Side-chain preferences of a nanobody against a family 2 glycosyltransferase

A tryptophan on one of the target's helices marks the site, alongside loops rich in aromatic and charged residues. The target is a glycosyltransferase family 2 protein from Planctomycetota, possibly a single domain of it, and the binder is a nanobody. Every structure and outcome here is computed, not measured.

Target: MTVDAPSAPVVSIVIPTYNRLDRLAHTLSRIRTNVTTPHEIIIVDGGSTDGTREFLADANGLRVILEPRREGAVRAFNRGFRAALGTYVMWLNDDAHPLPGGVEAAVAFIERFDHVGMVAFYHDWNRDRNVLDSVEHDGMRYSIYNVRGYPYANFGLLRRTLLQQIGYADERYYFFAFDPDMALKIQLHAGLKVVGCRDALVHHDEYHDDRKWADLSVGQDDNAKLFAKWNLPAPNTYPDPAPAYQAMIRDMAMV

Starting nanobody: QVQLQESGGGLVQPGGSLRLSCAASGRIASDADMSWFRQAPGKEREFVAVAEKIRGKTFYADSVQGRFTVSRDDAKNTVYLQMNSLKPEDTAVYYCAIIEFLSESLLILYWGQGTQVTVSA

Co-folded model of the target and the binder:
């Protein structure tokens, strides 16, 4: 009896984690239930001590990268990004998962539109500032956002070759700002768009624990690095991008 | 320009109580979170408590859970920290901070000047 070599994945899903075993296990279960596109899951463990490593050692169908110590989310993402084998790469937090059909919709969307470099997932962070567009699903609002007028993806999907071309995430950032930076590289250096797919939704149950507040303290300067790198306009000095963005999305839907 | 002014610090005996206040002047985002941090001599600044705007929830560092209560008065742009059952380990400069979110991945911290709390017998 011969066993065929595994097919190359369509999507690589990169997830960094640290000391959140119960959240990670829930997230993995939801991904396995909700994603039907051929995929691989790449876990980058930042030196967990809460049973996560034992759990990962027993798990089937995962690619696992063990960091000797926590060096920040951005470096962890890049370790997963460099290991990715999928045509497309997406990332999630260890407390976030796509809704059913979301990854399939994102892949179909990026394949349909040559000028889209990255698909932004709509997510249920539920804030009112800097919103580009929103959809309703099962009584919850899912939105995408902008940084100083530019669309970005808090959770995104892009071609692996484009991710390589833009040099992955900028490791000058520690925890924050790398995802707006990636979107700016795509739009301003590669000349491609970052666009939300209204059928591509992510549930993000933002978890509040000591890890969150430690990360905020260490990463508080990351935003200043972003603003200086790109010379971004000051707040309230640029037009609201939402009406023009929403018009663009409607026009794209008619093609 | 956001400016923050803490008040209510001082010297107190172990087991005692203090109430800190921090008033923000200037324009703050309507969805901003209000928080307290502290810094003991020779130590890094550490999180104490936060009062979230949108979800209306409060969170505390493990070391102060059950003893400290954070609250906010949005009409006055003021955050409070009620500190009960104070211990010598609570001795620090206490800073308020306003947390403005530009996005889930981007935030700005505005810091107050700090107020000294000293707990000694």
């Amino acid at each position: 009896m011969t066993v065929d070599a595994p097919s190359a994945p369509v999507v690589s899903i990169v997830i960094p984690t640290y000391n959140r075993l119960d959240r990670l296990a829930h997230t993995l279960s939801r991904i396995r239930t909700n994603v039907t596109t051929p995929h691989e899951i790449i876990i980058v463990d930042g030196g967990s001590t809460d049973g996560t490593r034992e759990f990962l050692a027993d798990a089937n169908g995962l690619r696992v990268i063990l960091e000797p110590r926590r060096e920040g989310a951005v470096r962890a993402f890049n370790r997963g990004f460099r290991a990715a084998l999928g045509t497309y790469v997406m990332w999630l937090n260890d407390d976030a998962h796509p809704l059913p059909g979301g990854v399939e919709a994102a892949v179909a969307f990026i394949e349909r539109f040559d000028h889209v470099g990255m698909v932004a997932f709509y997510h249920d962070w539920n804030r009112d500032r800097n919103v580009l567009d929103s959809v309703e699903h099962d009584g919850m609002r899912y939105s995408i956002y902008n940084v100083r007028g530019y669309p970005y993806a808090n959770f995104g999907l892009l071609r692996r070759t484009l991710l390589q071309q833009i040099g992955y995430a900028d490791e000058r950032y520690y925890f924050f700002a790398f995802d707006p930076d990636m979107a700016l590289k795509i739009q301003l250096h590669a000349g491609l768009k970052v666009v939300g797919c209204r059928d591509a939704l992510v549930h993000h149950d933002e978890y509040h624990d000591d890890r969150k507040w430690a990360d905020l303290s260490v990463g508080q300067d990351d935003n200043a690095k972003l603003f200086a790198k790109w010379n971004l306009p000051a707040p309230n000095t640029y037009p609201d991008p939402a009406p023009a963005y929403q018009a663009m999305i409607r026009d794209m839907a008619m093609v | 320009q956001v400016q923050l002014q803490e008040s209510g610090g001082g010297l107190v005996q172990p087991g005692g109580s203090l109430r800190l206040s921090c008033a923000a002047s200037g324009r703050i985002a309507s969805d901003a979170d209000m928080s307290w941090f502290r810094q003991a001599p020779g130590k890094e600044r550490e999180f104490v408590a936060v009062a979230e705007k949108i979800r209306g929830k409060t969170f505390y560092a493990d070391s102060v859970q059950g003893r400290f209560t954070v609250s906010r008065d949005d009409a006055k742009n003021t955050v409070y920290l009620q500190m009960n059952s104070l211990k010598p380990e609570d001795t620090a400069v206490y800073y308020c901070a306003i947390i403005e979110f530009l996005s889930e991945s981007l935030l700005i911290l505005y810091w107050g000047q700090g107020t000294q709390v000293t707990v000694s017998a």

Numbering is sequential along each chain, and residues are the binder's unless called the target's. Initially, CDR1 pairs with target Arg127 and Arg129, CDR2 and the framework meet target His208 and Trp213, and CDR3 runs from target Trp125 to Leu226. Each mutant is compared with the baseline, the best design so far, and its edits are kept only if it replaces that baseline.

Against the baseline, Glu100His + Ile108Leu is predicted to leave binding about unchanged. Both CDR3 positions are peripheral: His100 gives up a marginal contact with target Arg129, and Leu108 grazes target Asn223 as isoleucine does. The starting design stays.

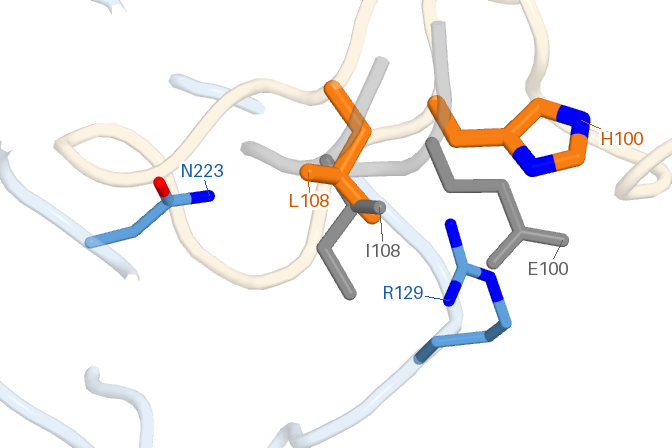
Glu100His + Ile108Leu near target Arg129 and Asn223, with old side chains gray, new ones orange and target residues blue. Here and below, any dashes link polar atoms that lie close in one sampled model; the discussion ignores those that don't recur across predictions.

Given Ser103Pro + Leu106Ile in CDR3, the nanobody is predicted to bind worse. Ser103 hydrogen-bonds to target Tyr152, which proline's side chain cannot do, and Leu106 nestles among target Val147, Ala177, Pro180, Asn223 and Leu226. The mutant cannot be placed reliably, so its own contacts are unknown.

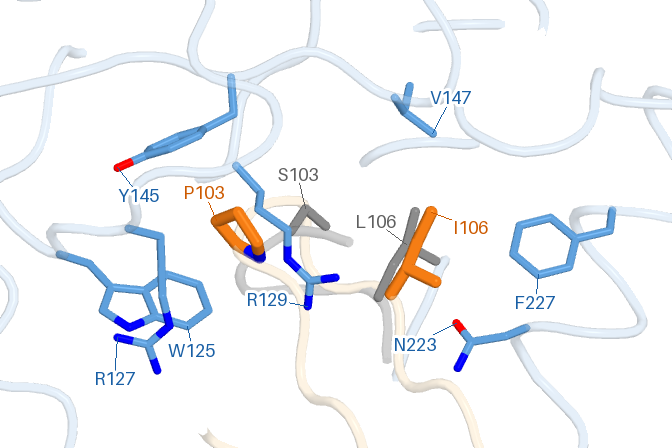
Ser103Pro + Leu106Ile with target Trp125, Tyr145, Val147 and Asn223.

Leu102Pro + Glu104Pro can be read as a predicted upgrade and becomes the baseline. Pro102 keeps the backbone hydrogen bond to target Asn130 but loses target Phe227. Pro104 gives up hydrogen bonds to target Asn154 and His204 and rests against target His123, Trp125 and Tyr145. Removing an acid near target Glu206 and stiffening CDR3 may both help.

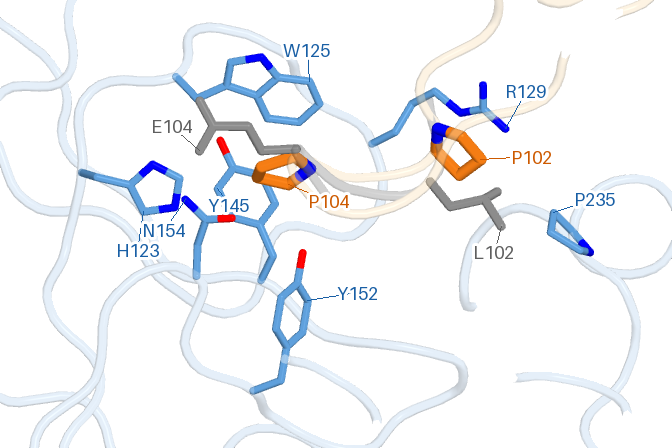
Leu102Pro + Glu104Pro with target His123, Trp125, Arg129 and Tyr145.

In silico, the predicted affinity of Ser103Asp + Leu107Pro improves, making it the baseline. Asp103 trades the hydrogen bond to target Tyr152 for a salt bridge with target Arg148. Pro107 retains leucine's contacts with target Phe176 and Leu216, while its backbone bonds to target Gln220 as well as Asn223. Either edit could account for the gain.

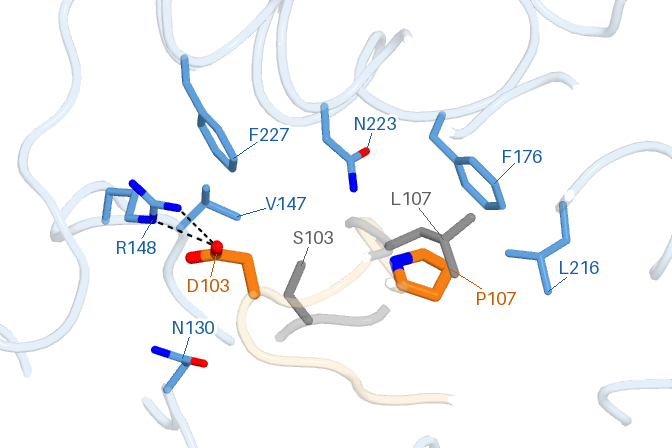
Ser103Asp + Leu107Pro with target Arg148, Phe176, Leu216 and Asn223.

Asp33Asn + Glu52Asp is predicted to make a poorer binder than the baseline. In CDR1, neutral Asn33 forfeits the salt bridge to target Arg127. In CDR2, Asp52 keeps the hydrogen bond to target His208, and Arg55 gains a salt bridge with target Glu206. Asp103 also loses target Arg148, and the broken ion pairs plausibly outweigh the new one.

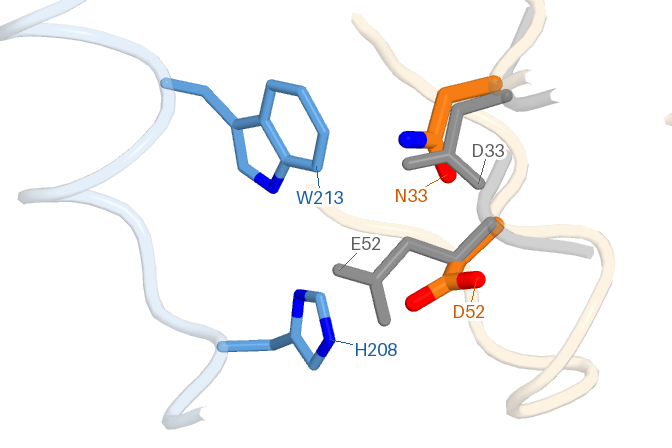
Asp33Asn + Glu52Asp near target His208 and Trp213, with the old binder laid onto the new pose.

With Glu52Phe + Phe101Ser + Leu106Val, the nanobody is expected to bind far worse. The edits remove the side chain that hydrogen-bonds to target His208, the ring lying against target Trp125 and Arg127, and part of the leucine that reaches target Leu226 and Phe227. No dependable complex emerges to show which matters most.

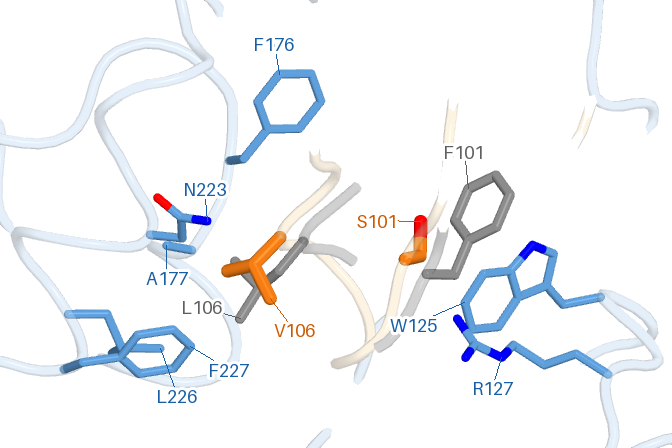
Phe101Ser and Leu106Val with target Trp125, Arg127, Leu226 and Phe227.

Ser105Val + Leu109Ala amounts to a predicted downgrade. Val105 touches target Tyr152 and Pro180 but lacks the hydroxyl that bonds to target Asp179. Ala109, late in CDR3, keeps its backbone bond to target Gln220 but falls short of target Trp213 and Leu216. Both losses may contribute.

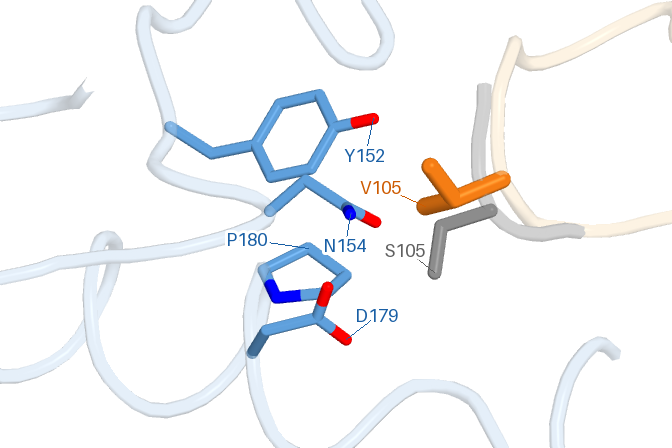
Ser105Val with target Tyr152, Asp179 and Pro180.

The computed affinity of Leu106Ile + Pro107Asn declines relative to the baseline. Ile106 loses target Ala177 and Leu226, suggesting that branching near the backbone fits this hollow less well. Polar Asn107 loses target Phe176 and the backbone bond to target Gln220.

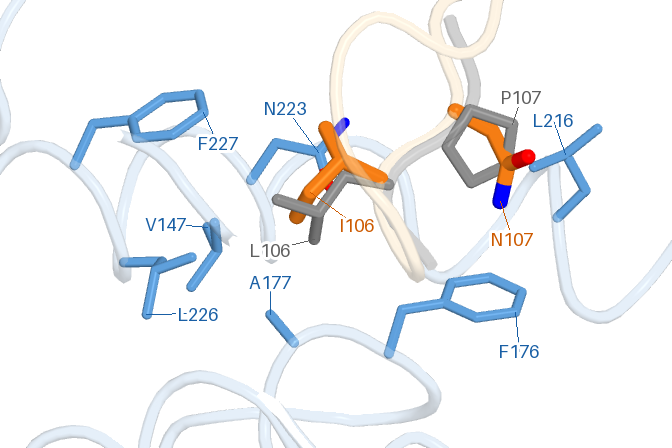
Leu106Ile + Pro107Asn with target Phe176, Ala177, Leu216 and Leu226.

Against the baseline, Asp33Glu + Pro104Asn + Pro107Leu is predicted to leave a far poorer binder. The longer Glu33 pairs with target Lys212 as well as Arg127, but approaches acidic target Glu206. Asn104 loses target Asn130, Asn146 and Val147, and Leu107 keeps only target Leu216. Without these prolines, CDR3 may hold its fitted shape less well.

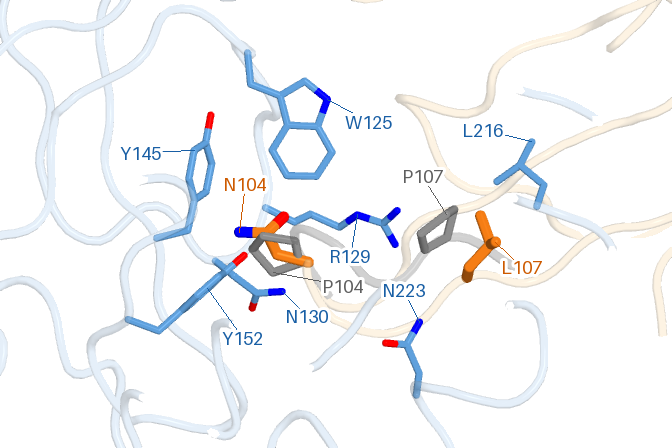
Pro104Asn and Pro107Leu with target Trp125, Tyr145, Tyr152 and Leu216.

Given Ile54Lys + Asp103Gly + Pro104Asp, the nanobody is predicted to bind much worse. It sits differently, and Lys54 in CDR2 only skims target Asn126 and Arg127, where isoleucine lies snugly. Gly103 loses the salt bridge to target Arg148, and Asp104 largely withdraws from proline's aromatic surroundings. Charges replacing nonpolar side chains probably share the cost with the lost ion pair.

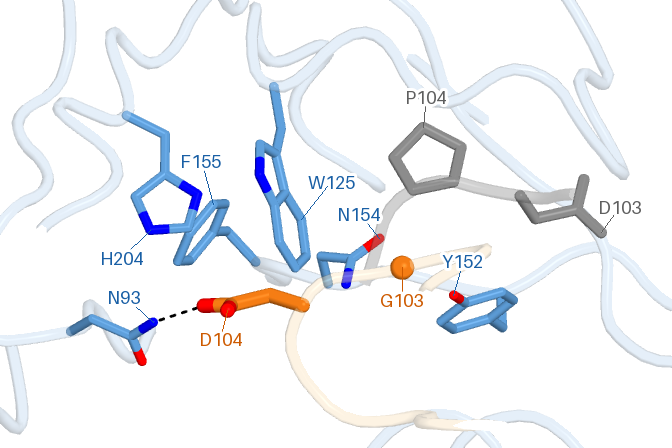
Asp103Gly and Pro104Asp near target Trp125, Tyr152 and Asn154, with the old binder laid onto the new pose.

Leu106Phe + Leu109Val counts as a downgrade in predicted binding. Phe106 keeps leucine's partners and adds target Pro180, whereas Val109 lets go of target Trp213, Leu216 and Gln220. Framework Phe47 also loses target Trp213. The shorter residue at 109 is a plausible cause, though the larger ring may displace its neighbours.

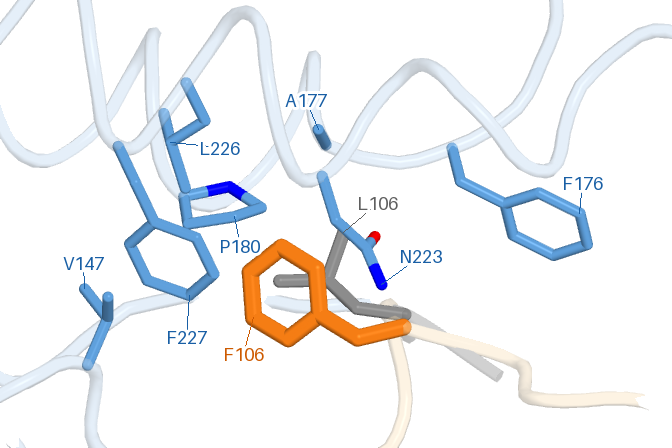
Leu106Phe with target Ala177, Pro180, Leu226 and Phe227.

In silico, the modelled affinity of Asp33Glu + Pro102Ser falls. Glu33 again adds target Lys212 to its pairing with target Arg127 while nearing target Glu206. Ser102 makes a backbone bond to target Asn130, which proline only brushes here. These contacts do not clearly explain the decline; repulsion or a looser loop might.

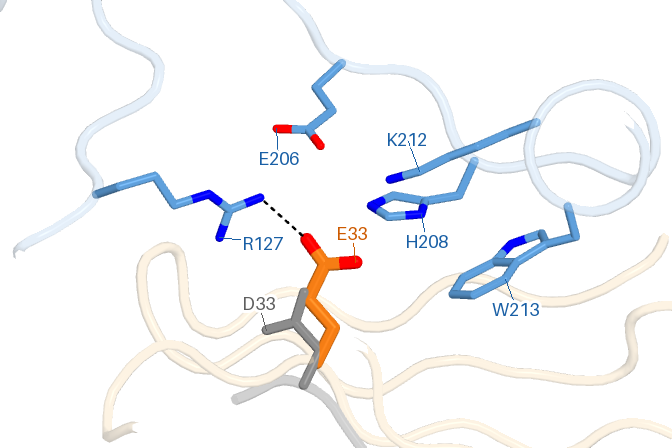
Asp33Glu with target Arg127, Glu206 and Lys212.

Asp33Asn + Glu52Asp + Arg55Ser is predicted to yield a better binder and becomes the baseline. The nanobody settles into a new position, where Asn33 leaves target Arg127 for Trp213. Asp52 hydrogen-bonds to target His208 and Trp213 and pairs with target Lys212. Ser55 lies against target His208, abandoning arginine's bonds to the target backbone at Asp205 and Glu206, and framework Arg45 gains target Gln220. The first two edits alone are predicted to fare worse, so Arg55Ser makes the difference in this combination, perhaps by making room for the move.

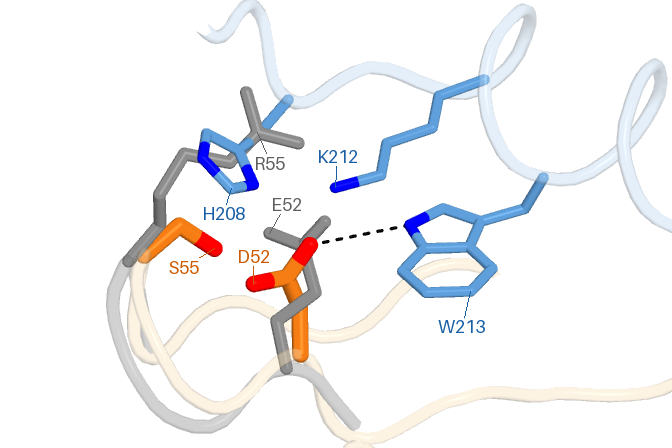
Glu52Asp and Arg55Ser near target His208, Lys212 and Trp213, with the old binder laid onto the new pose.

With Asn33Thr + Ser105Glu, the nanobody is expected to bind worse. Thr33 still touches target Trp213. Glu105 gains a hydrogen bond to target Asn93, but puts a negative charge beside target Asp179, serine's hydrogen-bond partner, which probably hurts. Asp52 also loses target Lys212.

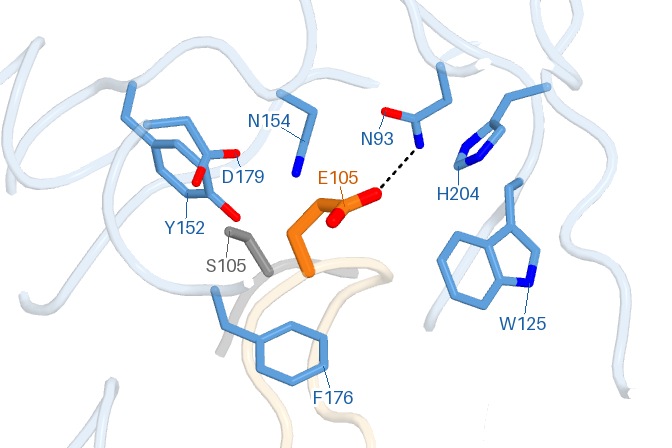
Ser105Glu with target Asn93, Asn154 and Asp179.

Asp52Gly + Leu109Tyr represents a large predicted downgrade. Glycine erases the links to target His208, Lys212 and Trp213. Tyr109 engages target Gln220 and the backbone of target Leu216, where leucine now makes only light contact, so losing Asp52 is the likelier cause.

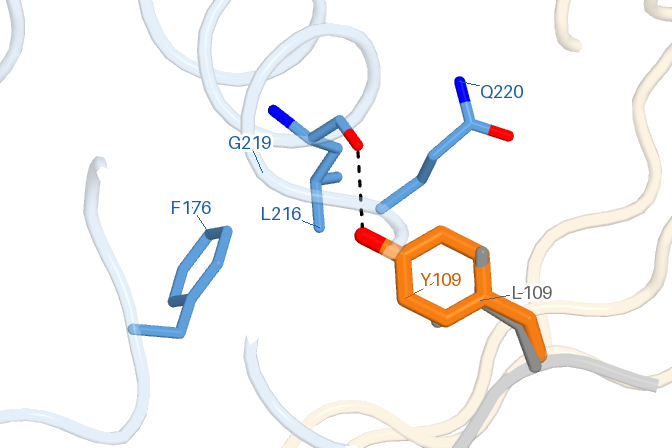
Leu109Tyr with target Leu216 and Gln220.

The computed affinity of Ala29Pro + Ser55Glu drops below the baseline's. Pro29 in CDR1 loses only a glancing contact with target Arg129. Glu55 leaves target His208, and Asp52 loses target Lys212 and Trp213. A long side chain at 55 may unsettle this arrangement.

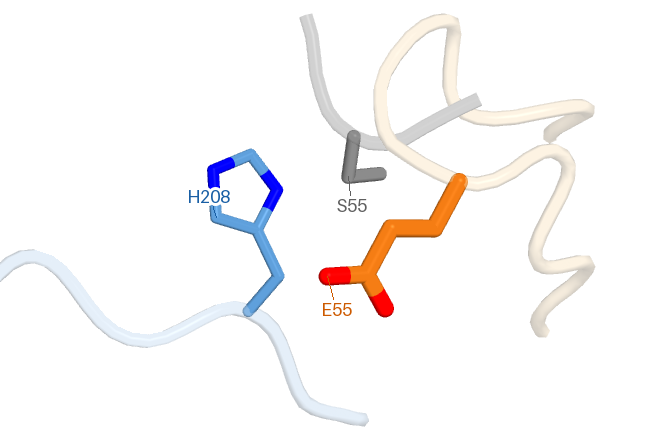
Ser55Glu with target His208.

The best design overall carries Asp33Asn + Glu52Asp + Arg55Ser + Leu102Pro + Ser103Asp + Glu104Pro + Leu107Pro. It is predicted to bind far better than the start, with a confidently modelled interface.

Final nanobody: QVQLQESGGGLVQPGGSLRLSCAASGRIASDANMSWFRQAPGKEREFVAVADKISGKTFYADSVQGRFTVSRDDAKNTVYLQMNSLKPEDTAVYYCAIIEFPDPSLPILYWGQGTQVTVSA

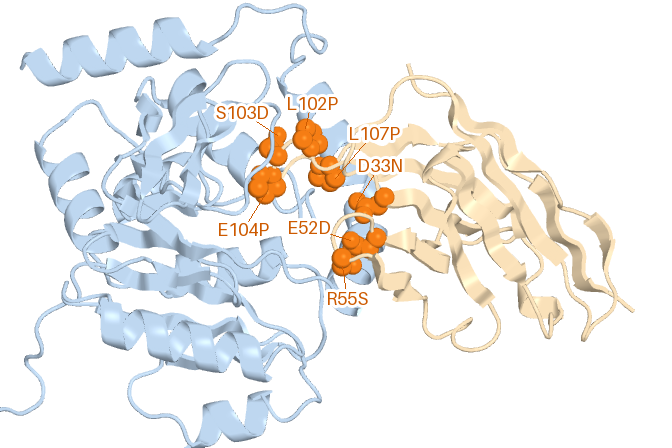
The final complex, with the target pale blue, the binder pale orange and side chains that differ from the start as orange spheres.

The predictions favor a binder that grips two regions, although all edits are judged in combination. Around target His208, Lys212 and Trp213, they favor a short acid at 52 together with a small residue at 55 and asparagine at 33, supported by nonpolar Phe47, Val50, Ile54 and Phe59. In CDR3, they favor prolines at 102, 104 and 107, with Pro104 against target Trp125 and Tyr145 and Pro107 against target Phe176. Asp103, which ends up bonded to target Asn130 and Tyr152, a small hydroxyl at 105 for target Asp179, and leucine at 106 complete the fit. They disfavor acids near target Asp179 or Glu206, polar replacements at 104, isoleucine or valine at 106, and trimming the side chains at 101 and 109 or removing the one at 52.